Interviewer: The target is an HxlR-family transcriptional regulator from Streptomyces, or possibly one domain of it, and the binder is a 69-residue minibinder.

Target: MHLSKTNPYSAACPGRPLIDLIGAKWTILVVGCLTRGPQRFGELAAELEGVTPKALTQTLRQLERNGLVLRTVHPVIPPHVEYELTPLGRTLLGPVEALLGWTDANIELCSAAQRAYDADV

Starting design: SEREREKERIVEEALRRLREAVKRAKTDEEVEDALVSFMFYIIDEINDLSDEEFERAIRRAKRVVREYR

Predicted complex (target, then binder):
Amino acid sequence: MHLSKTNPYSAACPGRPLIDLIGAKWTILVVGCLTRGPQRFGELAAELEGVTPKALTQTLRQLERNGLVLRTVHPVIPPHVEYELTPLGRTLLGPVEALLGWTDANIELCSAAQRAYDADV
Amino acid sequence: SEREREKERIVEEALRRLREAVKRAKTDEEVEDALVSFMFYIIDEINDLSDEEFERAIRRAKRVVREYR
């Protein structure tokens, strides 16, 4: 483990809100969807089956507030809105791909463990 | 209560903005953009908005859209 500029195990750590964002329910999936470039809200909502409009709006807002997503209102008439990863947001693609890769690689082992657990209880 | 009246004033202003945007909208995409703007506005302006309050506001917003389609 490399030295951290902050202690992430302390409740007072300034980095804890960012850790909370990255661990939030939809963040990983929204970042993954934005890999392909700018997306409209409806496109994200359609791709993320099960996401509510509130959850998606809140996730995008938090990503924007942290400089990870750029919300662009195109100067046309009438205007339209797109979301894309900022350069800082793109630095999350490696960690996100690693997490998604882990789930793909281990889903069968986890499923087997679930079945064993459920059979014993 | 005073907080509930404040929330209602914020939602009414958001609905007013939505009405103006929907009146100008020419495509389904523009209506979607107007609804997204509505959602961002109430989330930004009401920091203690419950899921139930949000769903009620969304139902009101959808009625506005139906009036102009």

How does this design sit?

Designer: It has three helices, but no placement on the target that can be trusted. Every structure and effect I describe comes from computation, not measurement. Each variant is compared with its parent, the best design up to that point.

Interviewer: What does changing the binder's Phe54 to Arg do to the predicted strength of the complex?

Designer: It weakens it. A hydrophobic ring in helix 3 becomes a positive charge, but neither version docks convincingly, so contacts can't explain the drop. Phe54 stays.

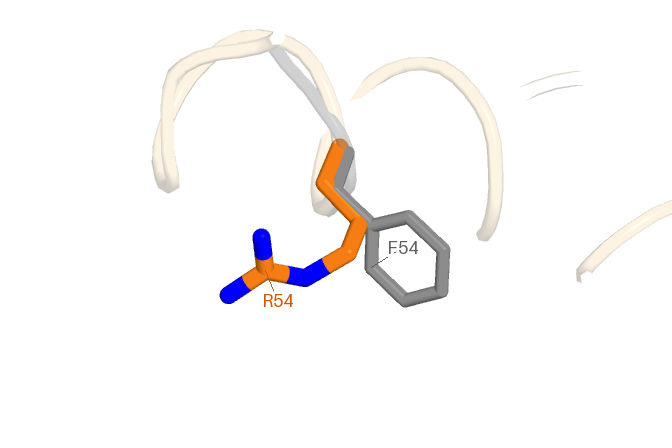
Phe54 to Arg, with the old binder laid onto the new pose and no target residue near enough to draw; in close-ups, old side chains are gray, new ones orange and target residues blue. Only one of the repeated predictions is pictured each time, with dashes for its possible hydrogen bonds; the text goes by what most predictions agree on, which may be fewer bonds.

Interviewer: I need a binder at least as good as the parent. Does Ile43 to Val with Leu49 to Val clear that bar?

Designer: Yes, and it's predicted to surpass it. A definite pose emerges. Val43, in helix 2, rests against the target's Thr57 and Gln58. Val49, in the following loop, lies against the target's Lys54 and makes a backbone hydrogen bond to it. Shorter side chains may let the surfaces meet, though I can't divide the credit. Both carry forward.

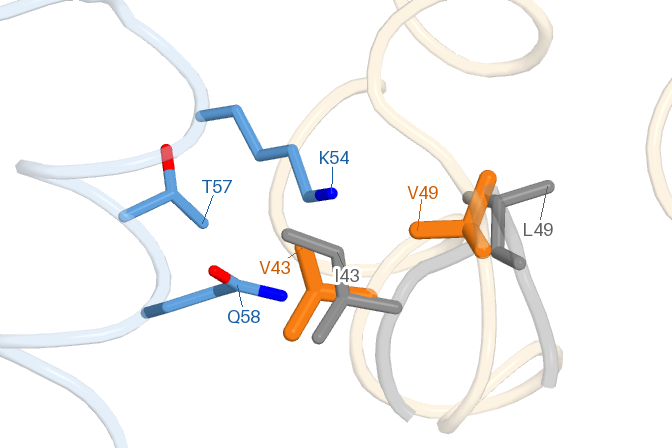
Ile43 to Val and Leu49 to Val, with the target's Lys54, Thr57 and Gln58.

Interviewer: Do Val36 to Met, Met39 to Trp and Phe54 to Asp together push affinity up or down?

Designer: Far down in the prediction, and the pose becomes unreliable. In the parent, Val36 and Met39 of helix 2 both touch the target's Phe41, while the binder's Phe54 covers the target's Pro53 and Lys54. Crowding the first patch or putting a charge on the second could be responsible. We keep none of them.

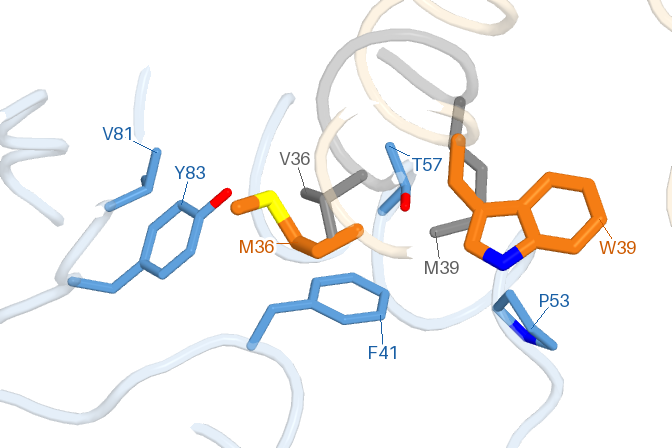
Val36 to Met and Met39 to Trp, with the target's Phe41, Pro53, Thr57, Val81 and Tyr83.

Interviewer: Does the Leu35 to Met variant bind more tightly or more loosely than the parent?

Designer: Neither; it's expected to bind about as well. Although this position is in helix 2, neither side chain holds a steady contact with the target. Leu35 remains.

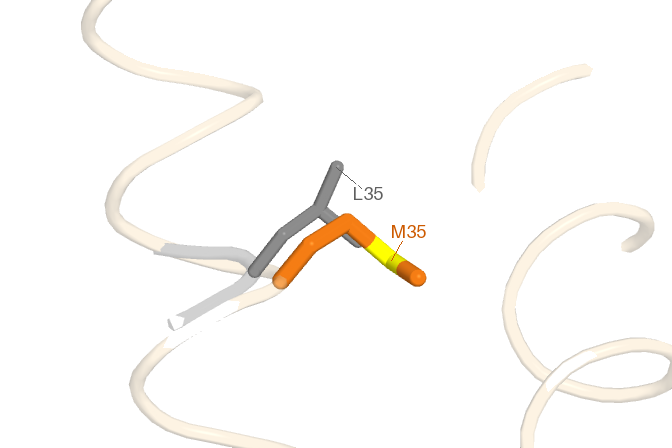
Leu35 to Met, with no target residue near enough to draw.

Interviewer: Is Val36 to Tyr harmful or helpful to the complex?

Designer: Harmful, as modelled. Valine fits against the target's Phe41, whereas with tyrosine there's no dependable pose. I infer that there's too little room for a large ring, so we keep Val36.

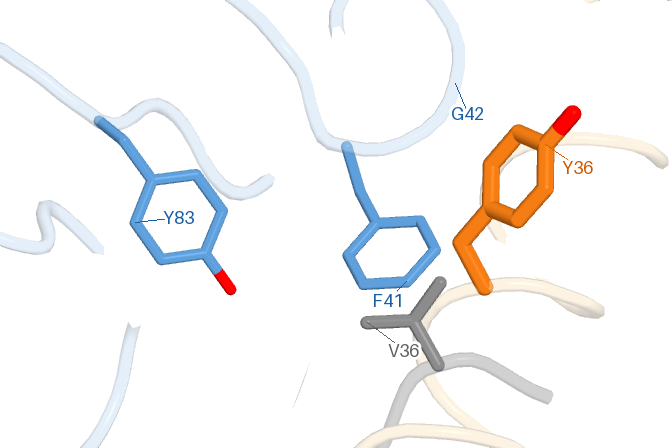
Val36 to Tyr, with the target's Phe41, Gly42 and Tyr83.

Interviewer: What does Ser37 to Asp do to the strength of the complex?

Designer: It's predicted to strengthen it. Serine, on helix 2, only grazes the target's Arg71. Aspartate offers that positive side chain a negative partner and forms a salt bridge, which probably explains the gain. Asp37 joins the parent.

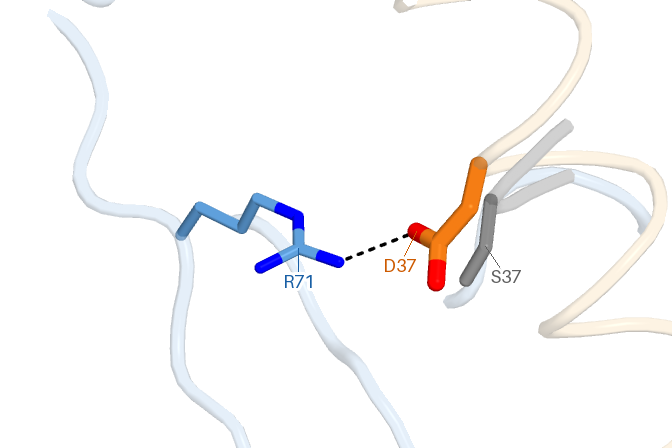
Ser37 to Asp, with the target's Arg71.

Interviewer: Is Ser50 to Thr at least as good as the parent?

Designer: Yes, the prediction has it matching. Either residue in this loop just brushes the target's Lys54, so the extra methyl group seems to add little. We stay with serine.

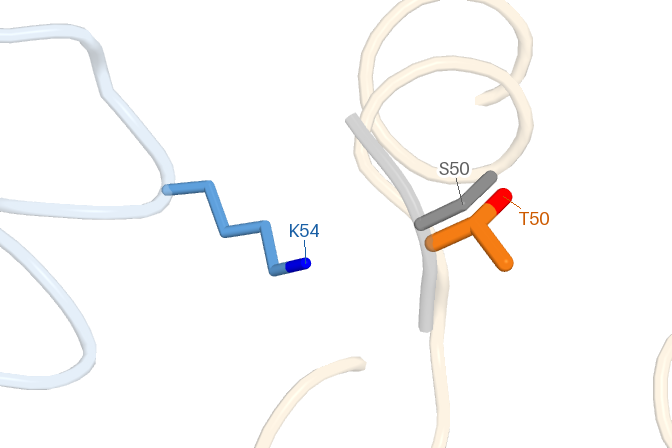
Ser50 to Thr, with the target's Lys54.

Interviewer: Which way do Glu29 to Trp and Asp33 to Gly move affinity?

Designer: Down, by the computation. Both are in helix 2. Glu29 leans on the target's Arg40, and tryptophan keeps that contact while also reaching Pro78 and His80. But Asp33 has a salt bridge with Arg40, and glycine makes no lasting contact. The pair removes two negative charges near an arginine, and glycine tends to loosen helices; either might outweigh the added surface. Neither change is kept.

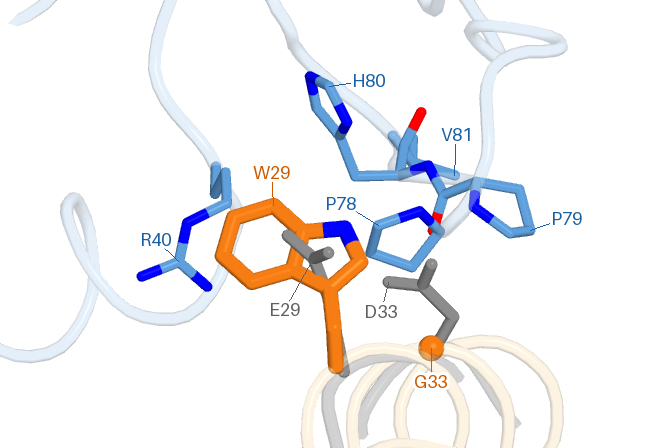
Glu29 to Trp and Asp33 to Gly, with the target's Arg40, Pro78, Pro79, His80 and Val81.

Interviewer: Does Thr27 to Ser bind more tightly or more loosely than the parent?

Designer: More tightly, in the model. Both residues touch the target's Pro78 from the loop before helix 2, so the new contacts lie elsewhere. The binder's Glu29 gains a backbone hydrogen bond to the target's Arg40, and Asp33 gains a hydrogen bond to the backbone of the target's Val81. Losing a methyl group may let this end of the helix settle closer. Ser27 carries forward.

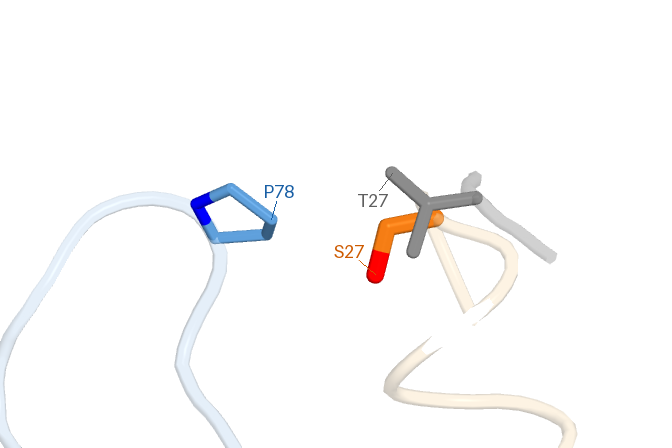
Thr27 to Ser, with the target's Pro78.

Interviewer: Is Phe40 to Ile helpful or harmful?

Designer: Neither; it's computed as roughly neutral. Phenylalanine, midway along helix 2, lies across the target's Thr57, Leu60, Arg61 and Tyr83. Isoleucine touches Arg61 and Arg71, perhaps making use of the nonpolar stems of those arginines. The two arrangements seem comparable, and the parent keeps Phe40.

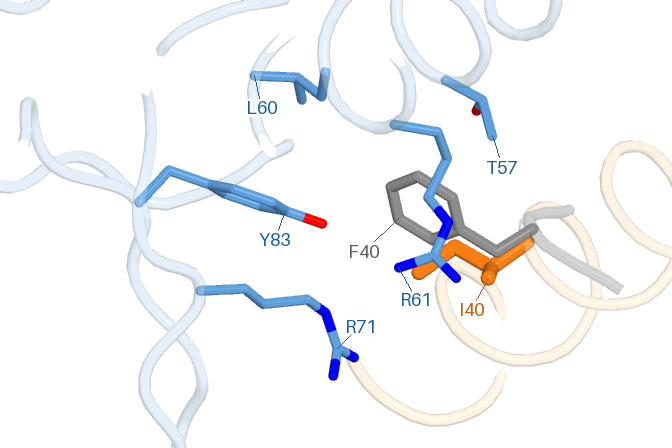
Phe40 to Ile, with the target's Thr57, Leu60, Arg61, Arg71 and Tyr83.

Interviewer: And what does Phe40 to Trp do to the complex?

Designer: It greatly weakens the predicted binding. Phenylalanine's seat among the target's Thr57, Leu60, Arg61 and Tyr83 gives way to an uncertain pose. A site that accepts phenylalanine or isoleucine is probably too cramped for a double ring, and the change is dropped.

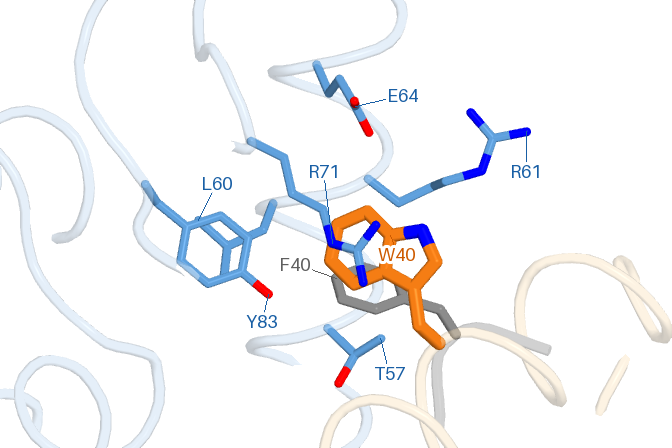
Phe40 to Trp, with the target's Thr57, Leu60, Arg61, Glu64, Arg71 and Tyr83.

Interviewer: Now that the parent carries Ser27, does Ser50 to Thr clear the bar?

Designer: It's predicted to match the parent again. Contact with the target's Lys54 is marginal for both residues, and serine stays.

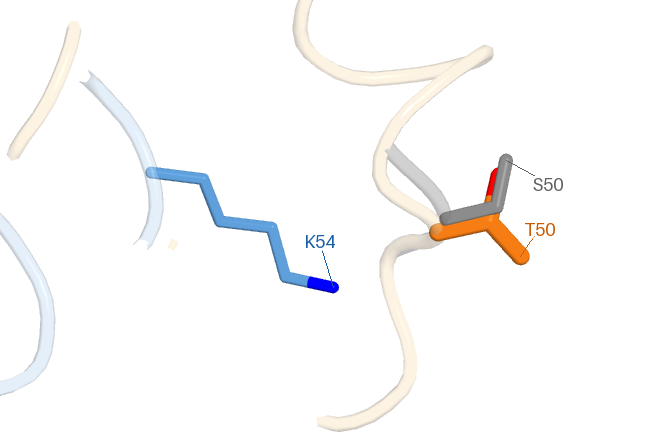
Ser50 to Thr in the Ser27 parent, with the target's Lys54.

Interviewer: Does Glu12 to Arg push affinity up or down?

Designer: Neither direction, it seems from the prediction. The charge reverses, but this helix 1 position has no consistent contact with the target either way. We keep Glu12.

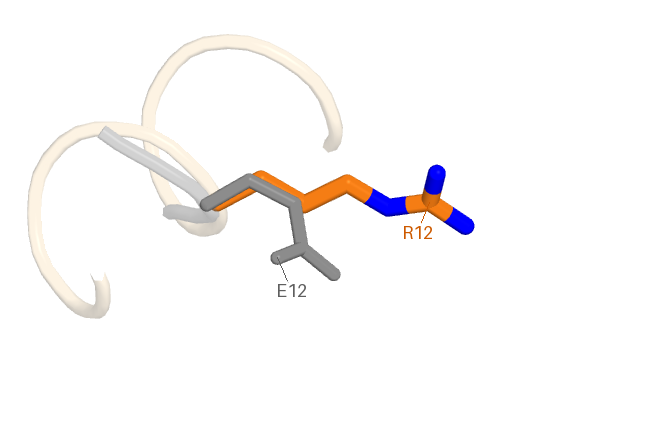
Glu12 to Arg, with no target residue near enough to draw.

Interviewer: Take Met39 to Phe, Phe40 to Ile and Ser50 to Thr together. Tighter or looser than the parent?

Designer: Tighter, as predicted. Where Met39 touches only the target's Phe41, Phe39 spans Phe41, Pro53 and Thr57, a largely nonpolar patch that suits an aromatic ring. Ile40 again trades the phenylalanine's contacts for Arg61 and Arg71, and Thr50 still only skims Lys54. The binder's Ile58, in helix 3, also comes to rest on the target's Pro53.

The changes at 40 and 50 are each neutral alone, which makes Phe39 a plausible contributor. But it isn't tested by itself, so the credit belongs to the combination. All three carry forward.

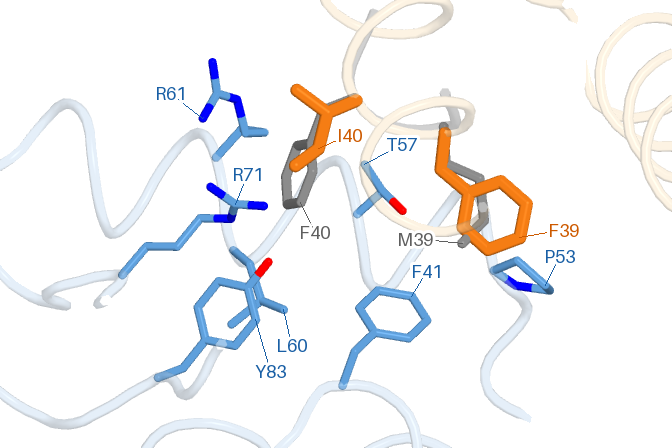
Met39 to Phe and Phe40 to Ile, with the target's Phe41, Pro53, Thr57, Leu60, Arg61, Arg71 and Tyr83.

Interviewer: Does Glu67 to Arg harm or help?

Designer: It's expected to be roughly neutral. Near the end of helix 3, neither residue engages the target steadily. Glu67 remains.

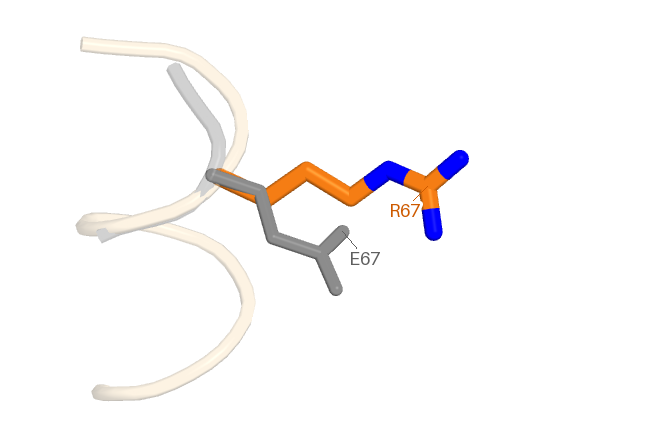
Glu67 to Arg, with no target residue near enough to draw.

Interviewer: What do Asp44 to Tyr, Val49 to Gln and Asp51 to Tyr do to the strength of the complex?

Designer: They weaken it severely in the model, leaving no clear pose. In the parent, Asp44 of helix 2 forms a salt bridge with the target's Arg61, and Asp51 of helix 3 forms one with the target's Lys54, which Val49 also touches and hydrogen-bonds. Neutral tyrosines can't replace those charge pairs. That's a likely cause, though the glutamine may matter too. All three are discarded.

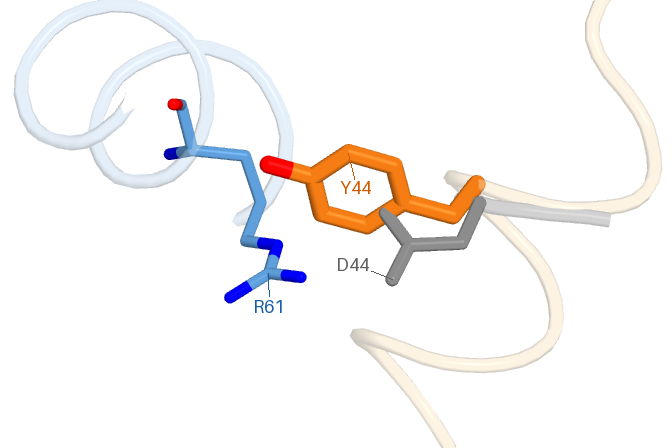
Asp44 to Tyr, with the variant laid onto the parent's pose and the target's Arg61 drawn.

Interviewer: Does Asp33 to Pro with Ile40 to Thr at least equal the parent?

Designer: No, it's predicted to fall far short. Asp33 pairs with the target's Arg40, touches His80 and Val81, and hydrogen-bonds to the Val81 backbone. Proline retains only the touch on Val81. Thr40, smaller and more polar than isoleucine, keeps the target's Arg61 but loses Arg71.

Nearby, the binder's Ser27 leaves the target's Pro78, while Glu29 lets go of Arg40 and moves onto Pro78. Proline may be distorting the helix as well as removing a charge, but I can't separate its effect from threonine's. The parent stands.

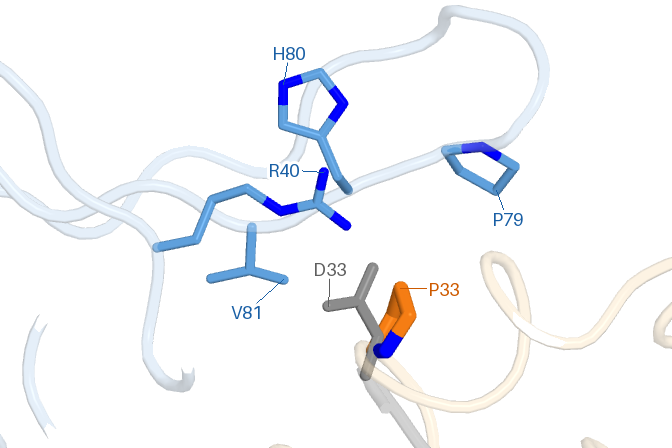
Asp33 to Pro, with the target's Arg40, Pro79, His80 and Val81.

Interviewer: Do Glu30 to Ala and Glu32 to Thr send affinity up or down?

Designer: Sharply down, by the prediction, and the pose is no longer trustworthy. Both sit early in helix 2. Glu30 lies against the target's Pro78 and Pro79, while Glu32 makes a salt bridge with Arg40 and a hydrogen bond to the backbone of Gly42. Short, uncharged replacements presumably can't maintain those contacts, though either change could dominate. Both glutamates stay.

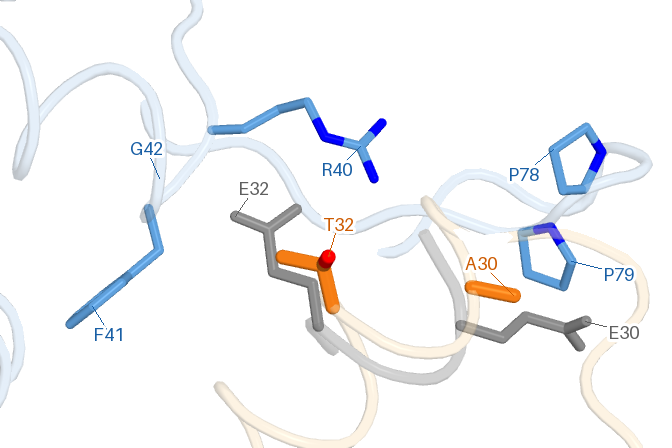
Glu30 to Ala and Glu32 to Thr, with the target's Arg40, Phe41, Gly42, Pro78 and Pro79.

Interviewer: Which design comes out best overall?

Designer: The one carrying Thr27 to Ser, Ser37 to Asp, Met39 to Phe, Phe40 to Ile, Ile43 to Val, Leu49 to Val and Ser50 to Thr. It's predicted to bind far better than the starting design, with a confidently modelled interface.

Final design: SEREREKERIVEEALRRLREAVKRAKSDEEVEDALVDFFIYIVDEINDVTDEEFERAIRRAKRVVREYR

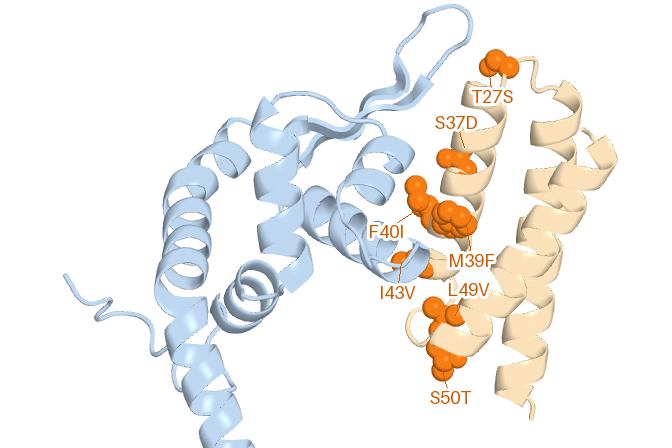
The whole final complex, with the target pale blue, the binder pale orange and side chains that differ from the start as orange spheres.

Interviewer: So what does this target want from a binder?

Designer: The predictions favor acidic residues facing its positive charges, mostly from helix 2. The binder's Glu32 and Asp33 pair with the target's Arg40, Asp37 with Arg71, Asp44 with Arg61 and Asp51 with Lys54. At the start of that helix, they favor a small Ser27, with Glu29 and Glu30 lying against the target's Arg40 and its Pro78 and Pro79 loop.

Among those charges, they favor hydrophobic side chains of the right size. Val36 and Phe39 meet the target's Phe41, and isoleucine or phenylalanine at binder position 40 meets Arg61. Compact valines at 43 and 49 suit the target helix bearing Lys54, Thr57 and Gln58, while the binder's Phe54 and Ile58 cover Pro53.

They argue against tyrosine at 36, tryptophan at 40 and a charge at 54. Stripping the interface acids or putting glycine or proline at 33 also looks unwise, though that evidence comes from combined changes. The substitutions tried alone at 12, 35, 50 and 67, which have little or no contact with the target, make no notable predicted difference.